# Side-chain swaps in a minibinder against a DUF3006 family protein

The target is a DUF3006 family protein from Bacillaceae, or possibly one domain of it.

Target sequence: MKGFLDRIENDRHAVIIVEEINQQFVIAKNHLPSGSQIHDWFELSEKDGDIINISLDRKTTEIQKNKTENLINRVRTKNKGSKFKKRG

Starting binder: PPNPESRYVQRQKEIQLREVEELFEEKLRDAEAELRRLRERGDAEGIREVYEEMEEFAELVREVVREILAQ

Predicted structure:
């Protein structure tokens, strides 16, 4: 199932939200895959209410980041072509 | 609680709107600086061109904001 890193609490606990089941899970921050960032997506499995496997879903994370970049870049690109702005 | 939108999507919209706002504010500052230079030179055509460019930019920003909100 898929979840995303919503926040870090007390610099120690990662809160992961799984919207498909409307639940959140708390794990130790140091159990996150290396390179994890806020709002990254993960593939995860649970047993008895605990996450037992978690890995970074790089494809889902990249797709979502690209959606945001595409929207913002439309504005940036218009700004770079400005008669009164040399660089964006 | 009546929340028809995903928490992830809501947070992404907030981030996107803030970034667009920052870009718009930067554009306004650049336009103001160019208008100042053009007024010192008495360049009326340059002034009209800045206003035309700002209107085009504002229309693009409105379009992008509509797309963000429709996510």
């Amino acid at each position: 199932m898929k979840g995303f890193l919503d926040r870090i609490e007390n610099d120690r606990h990662a809160v992961i939200i799984v919207e498909e089941i409307n639940q959140q899970f708390v794990i130790a921050k140091n159990h996150l895959p290396s390179g994890s960032q806020i709002h990254d997506w993960f593939e995860l499995s649970e047993k008895d209410g605990d996450i037992i496997n978690i890995s970074l879903d790089r494809k889902t994370t990249e797709i979502q980041k690209n959606k945001t970049e595409n929207l913002i870049n439309r504005v940036r690109t218009k700004n770079k072509g400005s008669k009164f702005k040399k660089r964006g | 609680p009546p929340n028809p939108e995903s928490r992830y999507v809501q947070r992404q919209k907030e981030i996107q709107l803030r970034e667009v706002e920052e870009l718009f504010e930067e554009k306004l500052r650049d336009a103001e600086a160019e208008l100042r230079r053009l007024r010192e030179r008495g360049d009326a055509e340059g002034i009209r061109e800045v206003y035309e460019e700002m209107e085009e930019f504002a229309e693009l920003v409105r379009e992008v904001v509509r797309e963000i909100l429709a996510q």

All structures and outcomes here are computed predictions, and none has been tested by experiment.

## Trial 1: K27N/D30N

For K27N/D30N, the predicted call is worse than the starting design, the first incumbent. Both positions lie on the binder's first helix and keep touching target F84. N27 hydrogen-bonds to target N79 where the lysine reached S82, while neutral N30 gives up the aspartate's salt bridge to target K85. That lost charge pair may be the cost, though the two swaps are not tested separately here.

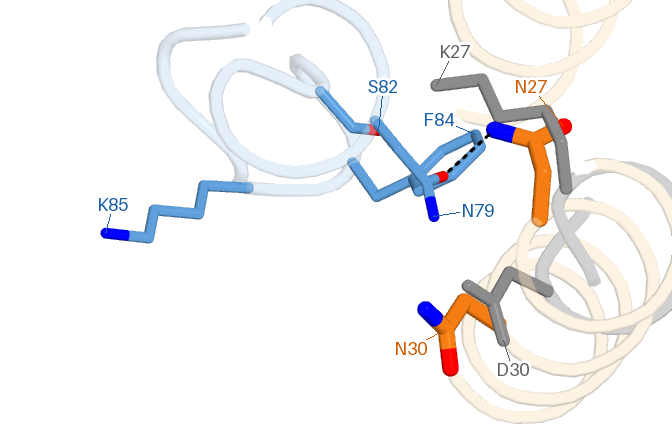
K27N/D30N near target N79, S82, F84 and K85, with old side chains in gray, new ones in orange and target residues in blue. Throughout, dashed lines are the polar contacts of just the one model drawn; the text goes by what most predictions agree on, which may be fewer bonds.

## Trial 2: S6T/L60V

Our model suggests that S6T/L60V enhances recognition of the target. In the binder's opening loop, T6 rests against target E19 and N22, where serine made a hydrogen bond to E19. The backbone of binder R7 shifts its hydrogen bond from target E19 to N22. On the second helix, V60 keeps the leucine's contact with target K78 and adds V75. A closer fit at either site could explain the gain. This variant becomes the incumbent.

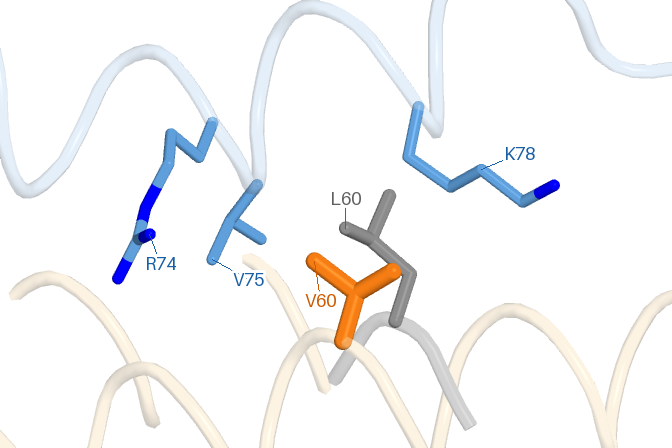
L60V beside target R74, V75 and K78.

## Trial 3: Q12E/F57Y/V64I

Variant Q12E/F57Y/V64I has far lower predicted affinity than the incumbent. No reliable bound arrangement emerges, so there are no new contacts to read. Previously, binder Q12 only grazed target F4 and T68, while F57 and V64 both lay against V75 on the target's helix. An extra hydroxyl or extra bulk might disturb that fit, but the new charge at 12 cannot be excluded.

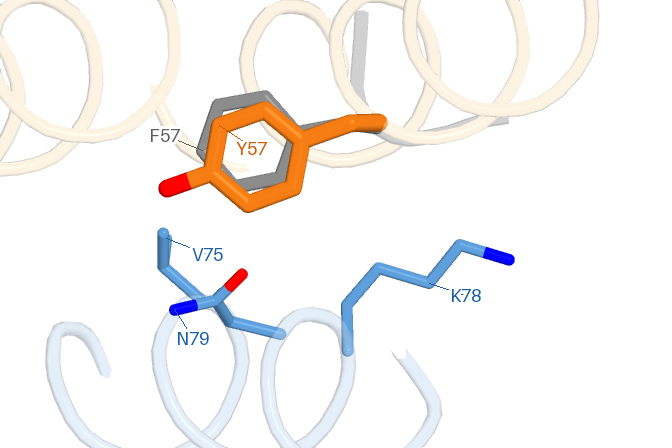
F57Y with target V75, K78 and N79.

## Trial 4: Q16Y/D30R/V60T

Against the target, Q16Y/D30R/V60T is expected to make a much worse binder. Y16 trades the glutamine's hydrogen bond to target T68 for one to E69 and also reaches I72. R30 leaves target F84 to bond with N79, and T60 puts a hydroxyl beside the nonpolar target V75. Meanwhile, binder T6 and R7 lose their hold on target N22. The new contacts may come at the expense of the overall fit.

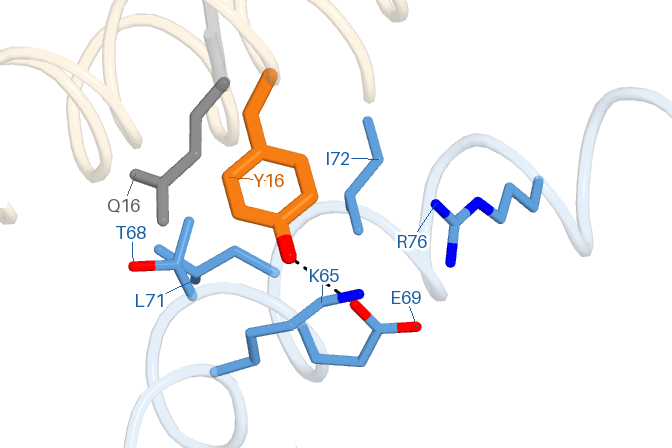
Q16Y among target residues including T68, E69 and I72.

## Trial 5: E19Q/K27N/M54K

According to the prediction, E19Q/K27N/M54K binds better than the incumbent. On the first helix, Q19 settles against target I72, which the glutamate only brushed, and a neutral amide plausibly suits that nonpolar neighbor better. N27 retains the lysine's hydrogen bonds to target N79 and S82 but leaves F84. K54 makes no lasting contact, where methionine skimmed F84. No single swap can claim the gain, and all three pass into the new incumbent.

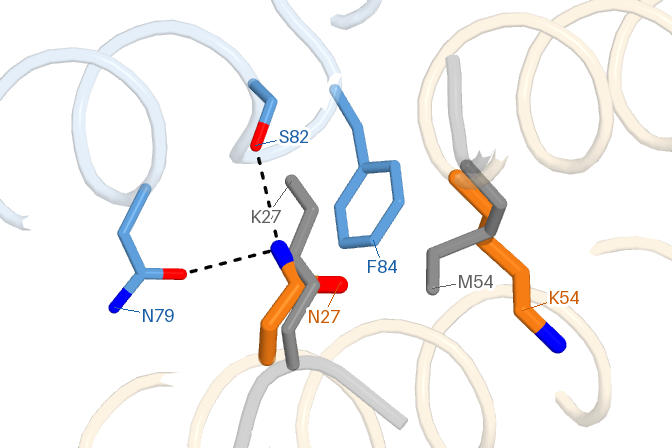
K27N/M54K near target N79, S82 and F84.

## Trial 6: P4N/R7I

For P4N/R7I, the computed call is little difference. Binder position 4 stays clear of the target. I7 keeps the arginine's contact with target I17 and its backbone hydrogen bond to N22, while touching Q23 in place of Q24. A backbone bond needs no particular side chain, which may explain the tolerance. The incumbent stays.

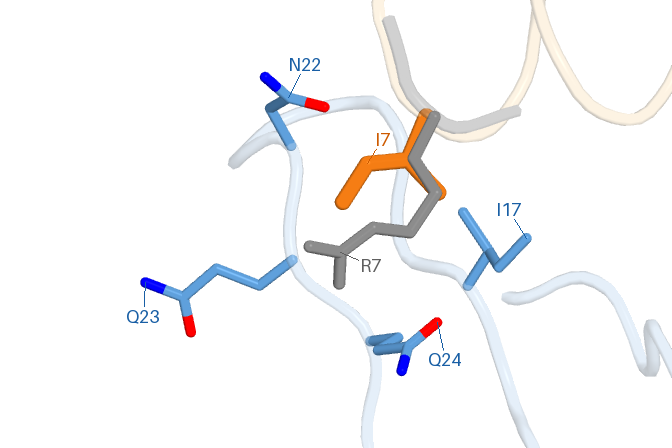
R7I beside target I17, N22, Q23 and Q24.

## Trial 7: D43G/F57M/E67Q

Our model suggests that D43G/F57M/E67Q hinders recognition of the target. Binder position 43 sits in a loop, out of contact. M57 still meets target K78 and N79 but misses V75, which the aromatic ring covered. Q67 gives up the glutamate's salt bridge to target R74 and scarcely reaches L71. Either loss could loosen the second helix.

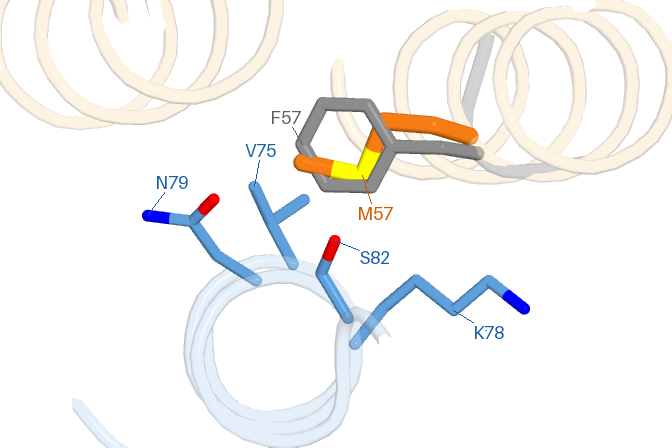
F57M with target V75, K78, N79 and S82.

## Trial 8: R11K/L23E/E45K

Variant R11K/L23E/E45K has lower predicted affinity than the incumbent. K11 preserves the salt bridge to target D6 but loses I17, and position 45 remains out of contact. E23 lies against target V75 and R76, as leucine did, adding a salt bridge to R76 and hydrogen bonds to N79. These may not repay the cost of drawing a carboxylate out of water next to a valine.

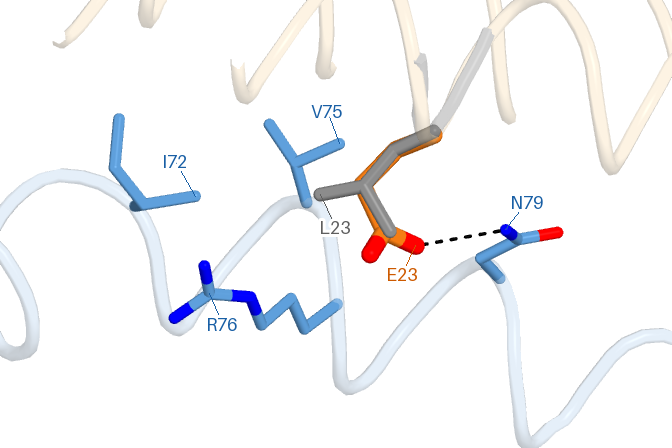
L23E with target I72, V75, R76 and N79.

## Trial 9: P1N/E53H

Against the target, P1N/E53H makes for an essentially unchanged binder in the model. Position 1 has no stable target contact either way. On the second helix, H53 leans on target F84, where glutamate only skirted the S82–F84 loop region. Binder N27 loses its hydrogen bond to target S82 as binder E26 gains one to N79. The incumbent is kept.

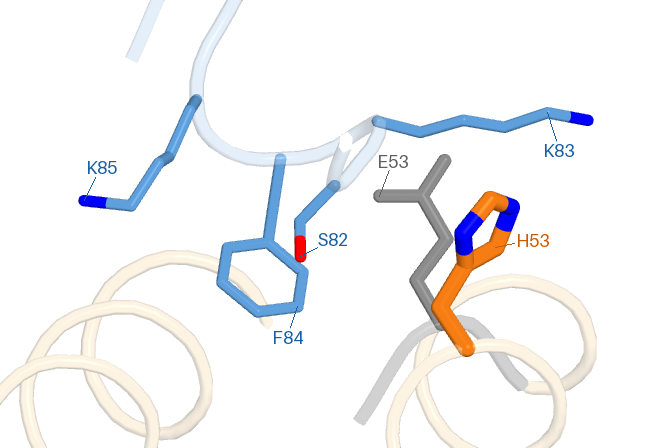
E53H beside target S82, K83, F84 and K85.

## Trial 10: R7I/E53H

According to the prediction, R7I/E53H binds about as well as the incumbent. I7 again preserves the contact with target I17 and the backbone bond to N22, while H53 touches target S82 and F84. Each swap has already appeared in a neutral pair, so neither original charge seems essential. Neither swap is adopted.

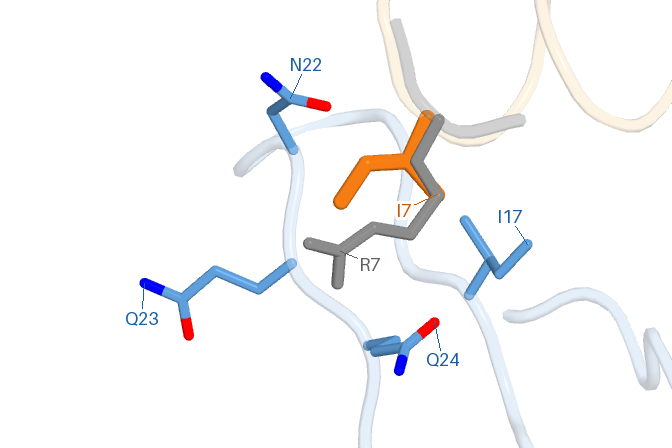
R7I with target I17, N22, Q23 and Q24.

## Trial 11: V50I/F57T/Q71N

For V50I/F57T/Q71N, the predicted call is worse. I50 touches target F84 just as valine did, and the binder's last residue remains only marginally in contact with target L71. The clearest change is at 57, where the small threonine keeps target K78 but loses V75 and N79. As with methionine, the likely weakness is surface that the phenylalanine ring no longer covers.

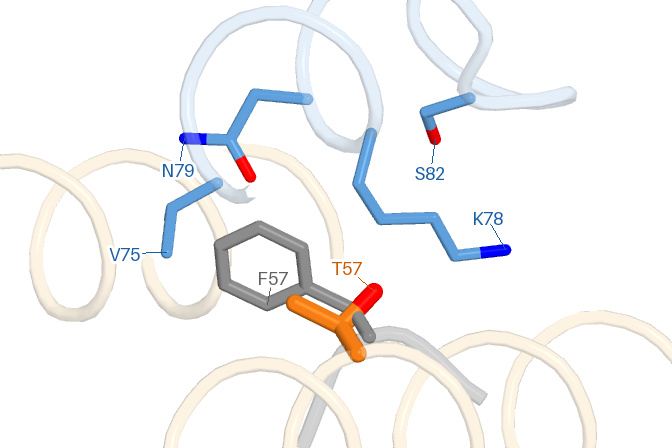
F57T beside target V75, K78, N79 and S82.

## Trial 12: R7Q/E49H/E67D

Our model suggests that R7Q/E49H/E67D has little effect on recognition of the target. Q7 leaves target I17 but keeps the backbone bond to N22 and adds hydrogen bonds to N22 and Q24. H49 bonds to target K83, where glutamate had no regular partner. The shorter D67 loses target L71 yet, unlike the glutamine of trial 7, retains the salt bridge to R74, hinting that charge matters more than length here. The incumbent stands.

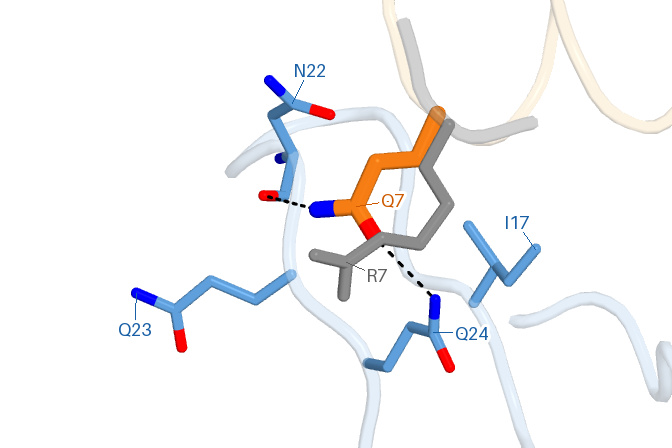
R7Q among target I17, N22, Q23 and Q24.

## Trial 13: E45R/V64T

Variant E45R/V64T has much lower predicted affinity than the incumbent. Position 45 makes no lasting target contact, which points toward 64 without proving it responsible. Binder V64 nestles against target L71, R74 and V75, whereas T64 touches I72 and V75, and binder E67 also slips off L71. Threonine resembles valine in shape, but its hydroxyl probably suits this largely nonpolar patch poorly.

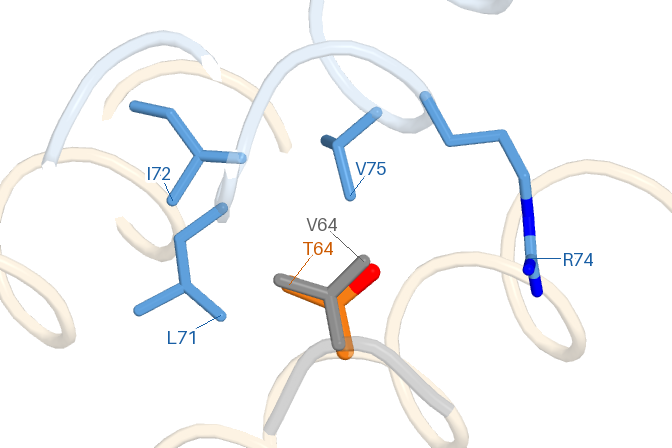
V64T with target L71, I72, R74 and V75.

## Trial 14: E53H/R66A

Against the target, E53H/R66A is expected to make a binder of about equal strength. H53 once more rests on target F84, and position 66 has no regular target partner as arginine or alanine. Binder N27 again loses its bond to target S82 at no evident cost. The incumbent is retained.

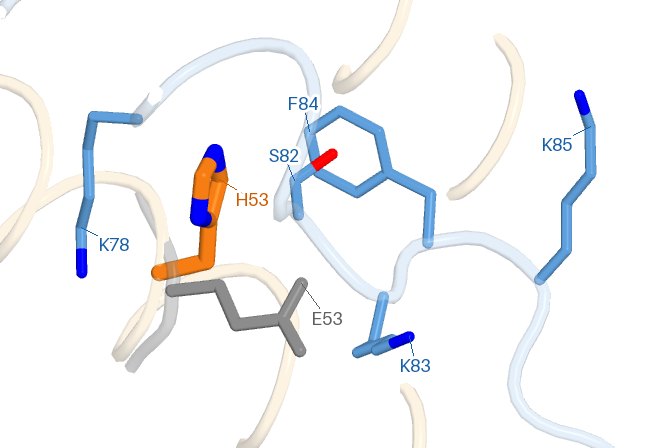
E53H near target K78 and S82 through K85.

## Trial 15: L23M/E34R/E56K

According to the prediction, L23M/E34R/E56K binds worse than the incumbent. M23 keeps the leucine's contacts with target V75 and R76 and adds I72. R34 moves from target F84 to K85, and K56 forfeits the glutamate's salt bridge to target K78. Both charge reversals place a positive side chain near a target lysine, a plausible reason for the decline.

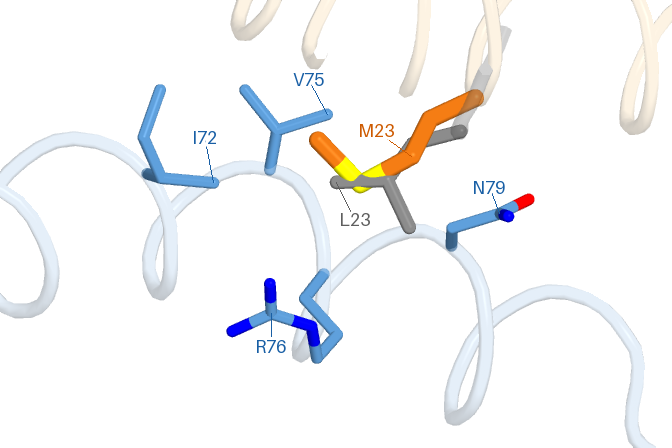
L23M beside target I72, V75, R76 and N79.

## Trial 16: R7L/Q19N/L23I

For R7L/Q19N/L23I, the computed call is little difference. L7 reproduces the arginine's contacts with target I17, N22 and Q24, and N19 still meets target I72. I23 stays against target V75 and R76 and also reaches N79, so another branched, nonpolar residue appears acceptable there. The incumbent carries on.

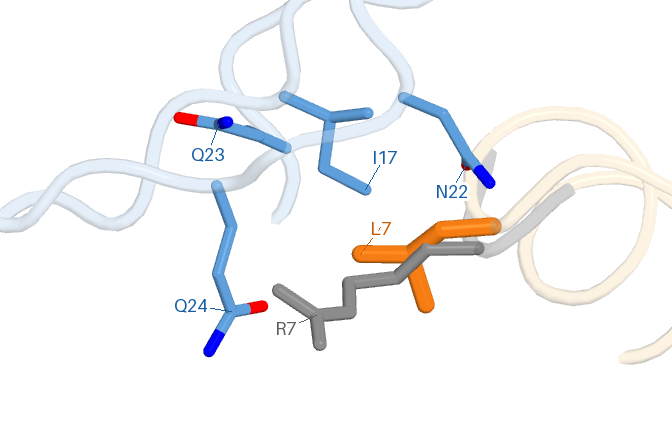
R7L with target I17, N22, Q23 and Q24.

## Trial 17: R11L/E45L/E49M

Our model suggests that R11L/E45L/E49M hinders recognition of the target. Position 45 stays out of contact, and M49 only brushes target K83. L11 abandons the arginine's salt bridge to target D6 and its contact with I17, settling on F4 and H39. Binder R7 takes over the bridge, but it comes close to the like-charged target R7 and loses its backbone bond to N22. This rearrangement on the target's strands may account for the result.

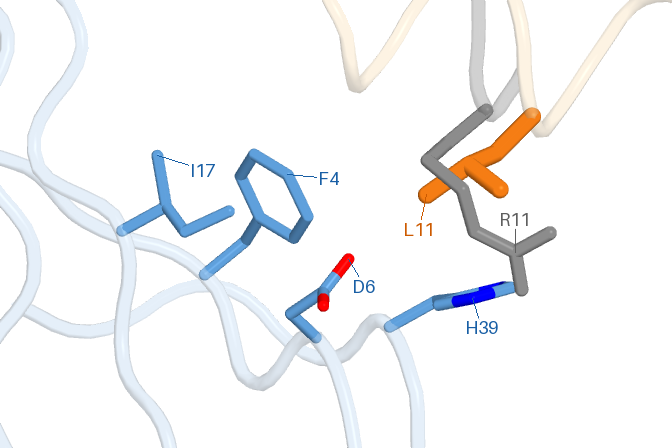
R11L among target F4, D6, I17 and H39.

## Trial 18: Q12M/D30N

Variant Q12M/D30N has a predicted affinity similar to the incumbent's. M12 loses the glutamine's faint contact with target F4 and T68, and N30 touches target F84 as aspartate did. Unlike in trial 1, binder D30 now has no salt bridge to lose, which may be why removing its charge is tolerated. The incumbent remains.

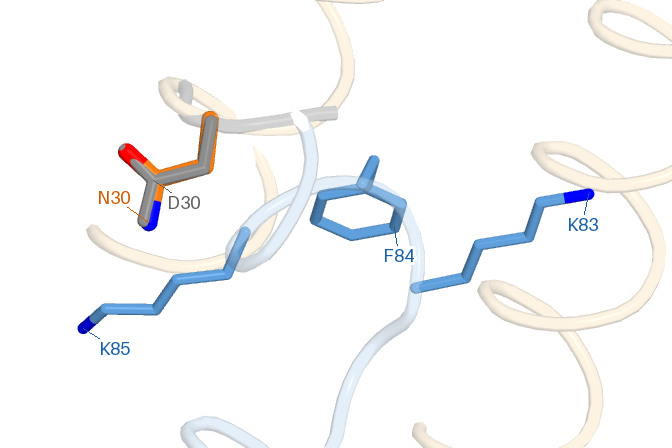
D30N beside target K83, F84 and K85.

## Trial 19: D30N/A31T

Against the target, D30N/A31T makes for a roughly unchanged binder in the model. Both first-helix positions touched target F84 before, and neither does so consistently afterward, suggesting that these contacts contribute little. The swaps are not kept.

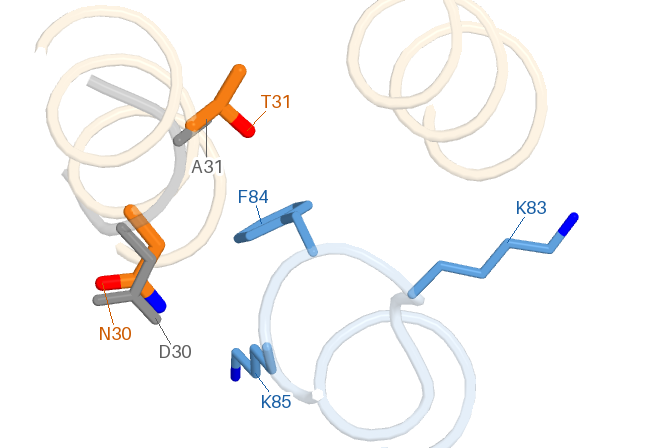
D30N/A31T near target K83, F84 and K85.

## What the predictions favor

The best design overall is the incumbent from trial 5, carrying S6T/E19Q/K27N/M54K/L60V. It is predicted to bind better than the start, with a confidently modelled interface.

Final binder: PPNPETRYVQRQKEIQLRQVEELFEENLRDAEAELRRLRERGDAEGIREVYEEKEEFAEVVREVVREILAQ

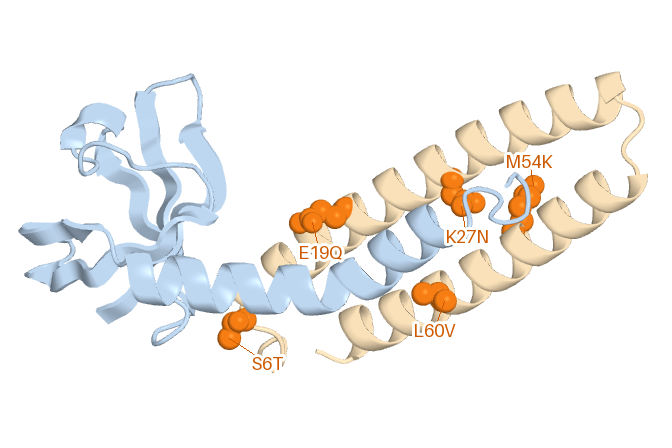
The final complex, with the target in pale blue, the binder in pale orange and side chains that differ from the start as orange spheres.

Because swaps came in groups, each position's preference is an inference. Along the target's helix, the predictions favor nonpolar cover for L71 and V75: binder F57, V60 and V64, with leucine or isoleucine at 23. Every variant that replaced F57 or V64 fared worse, as did those with threonine at 60 or glutamate at 23. A neutral amide at binder 19 suits target I72. Acidic residues at binder 56, 63 and 67 pair with target K78 and R74, although 63 was never varied.

At the target's strands, the favored arrangement has binder T6 against target E19 and N22, the untested Y8 against F4 and W41, and R11 bridging to D6 while touching I17. Binder position 7 accepts arginine, isoleucine, leucine or glutamine, each keeping the backbone bond to target N22. Binder positions 30, 31 and 53, around target F84, are also forgiving, and extra contacts there bring no clear gain.

The changes to avoid are hydroxyls in the nonpolar patch, a smaller side chain at binder 57, loss of the salt bridges to target D6, R74 and K78, and new positive charges facing the target's lysines.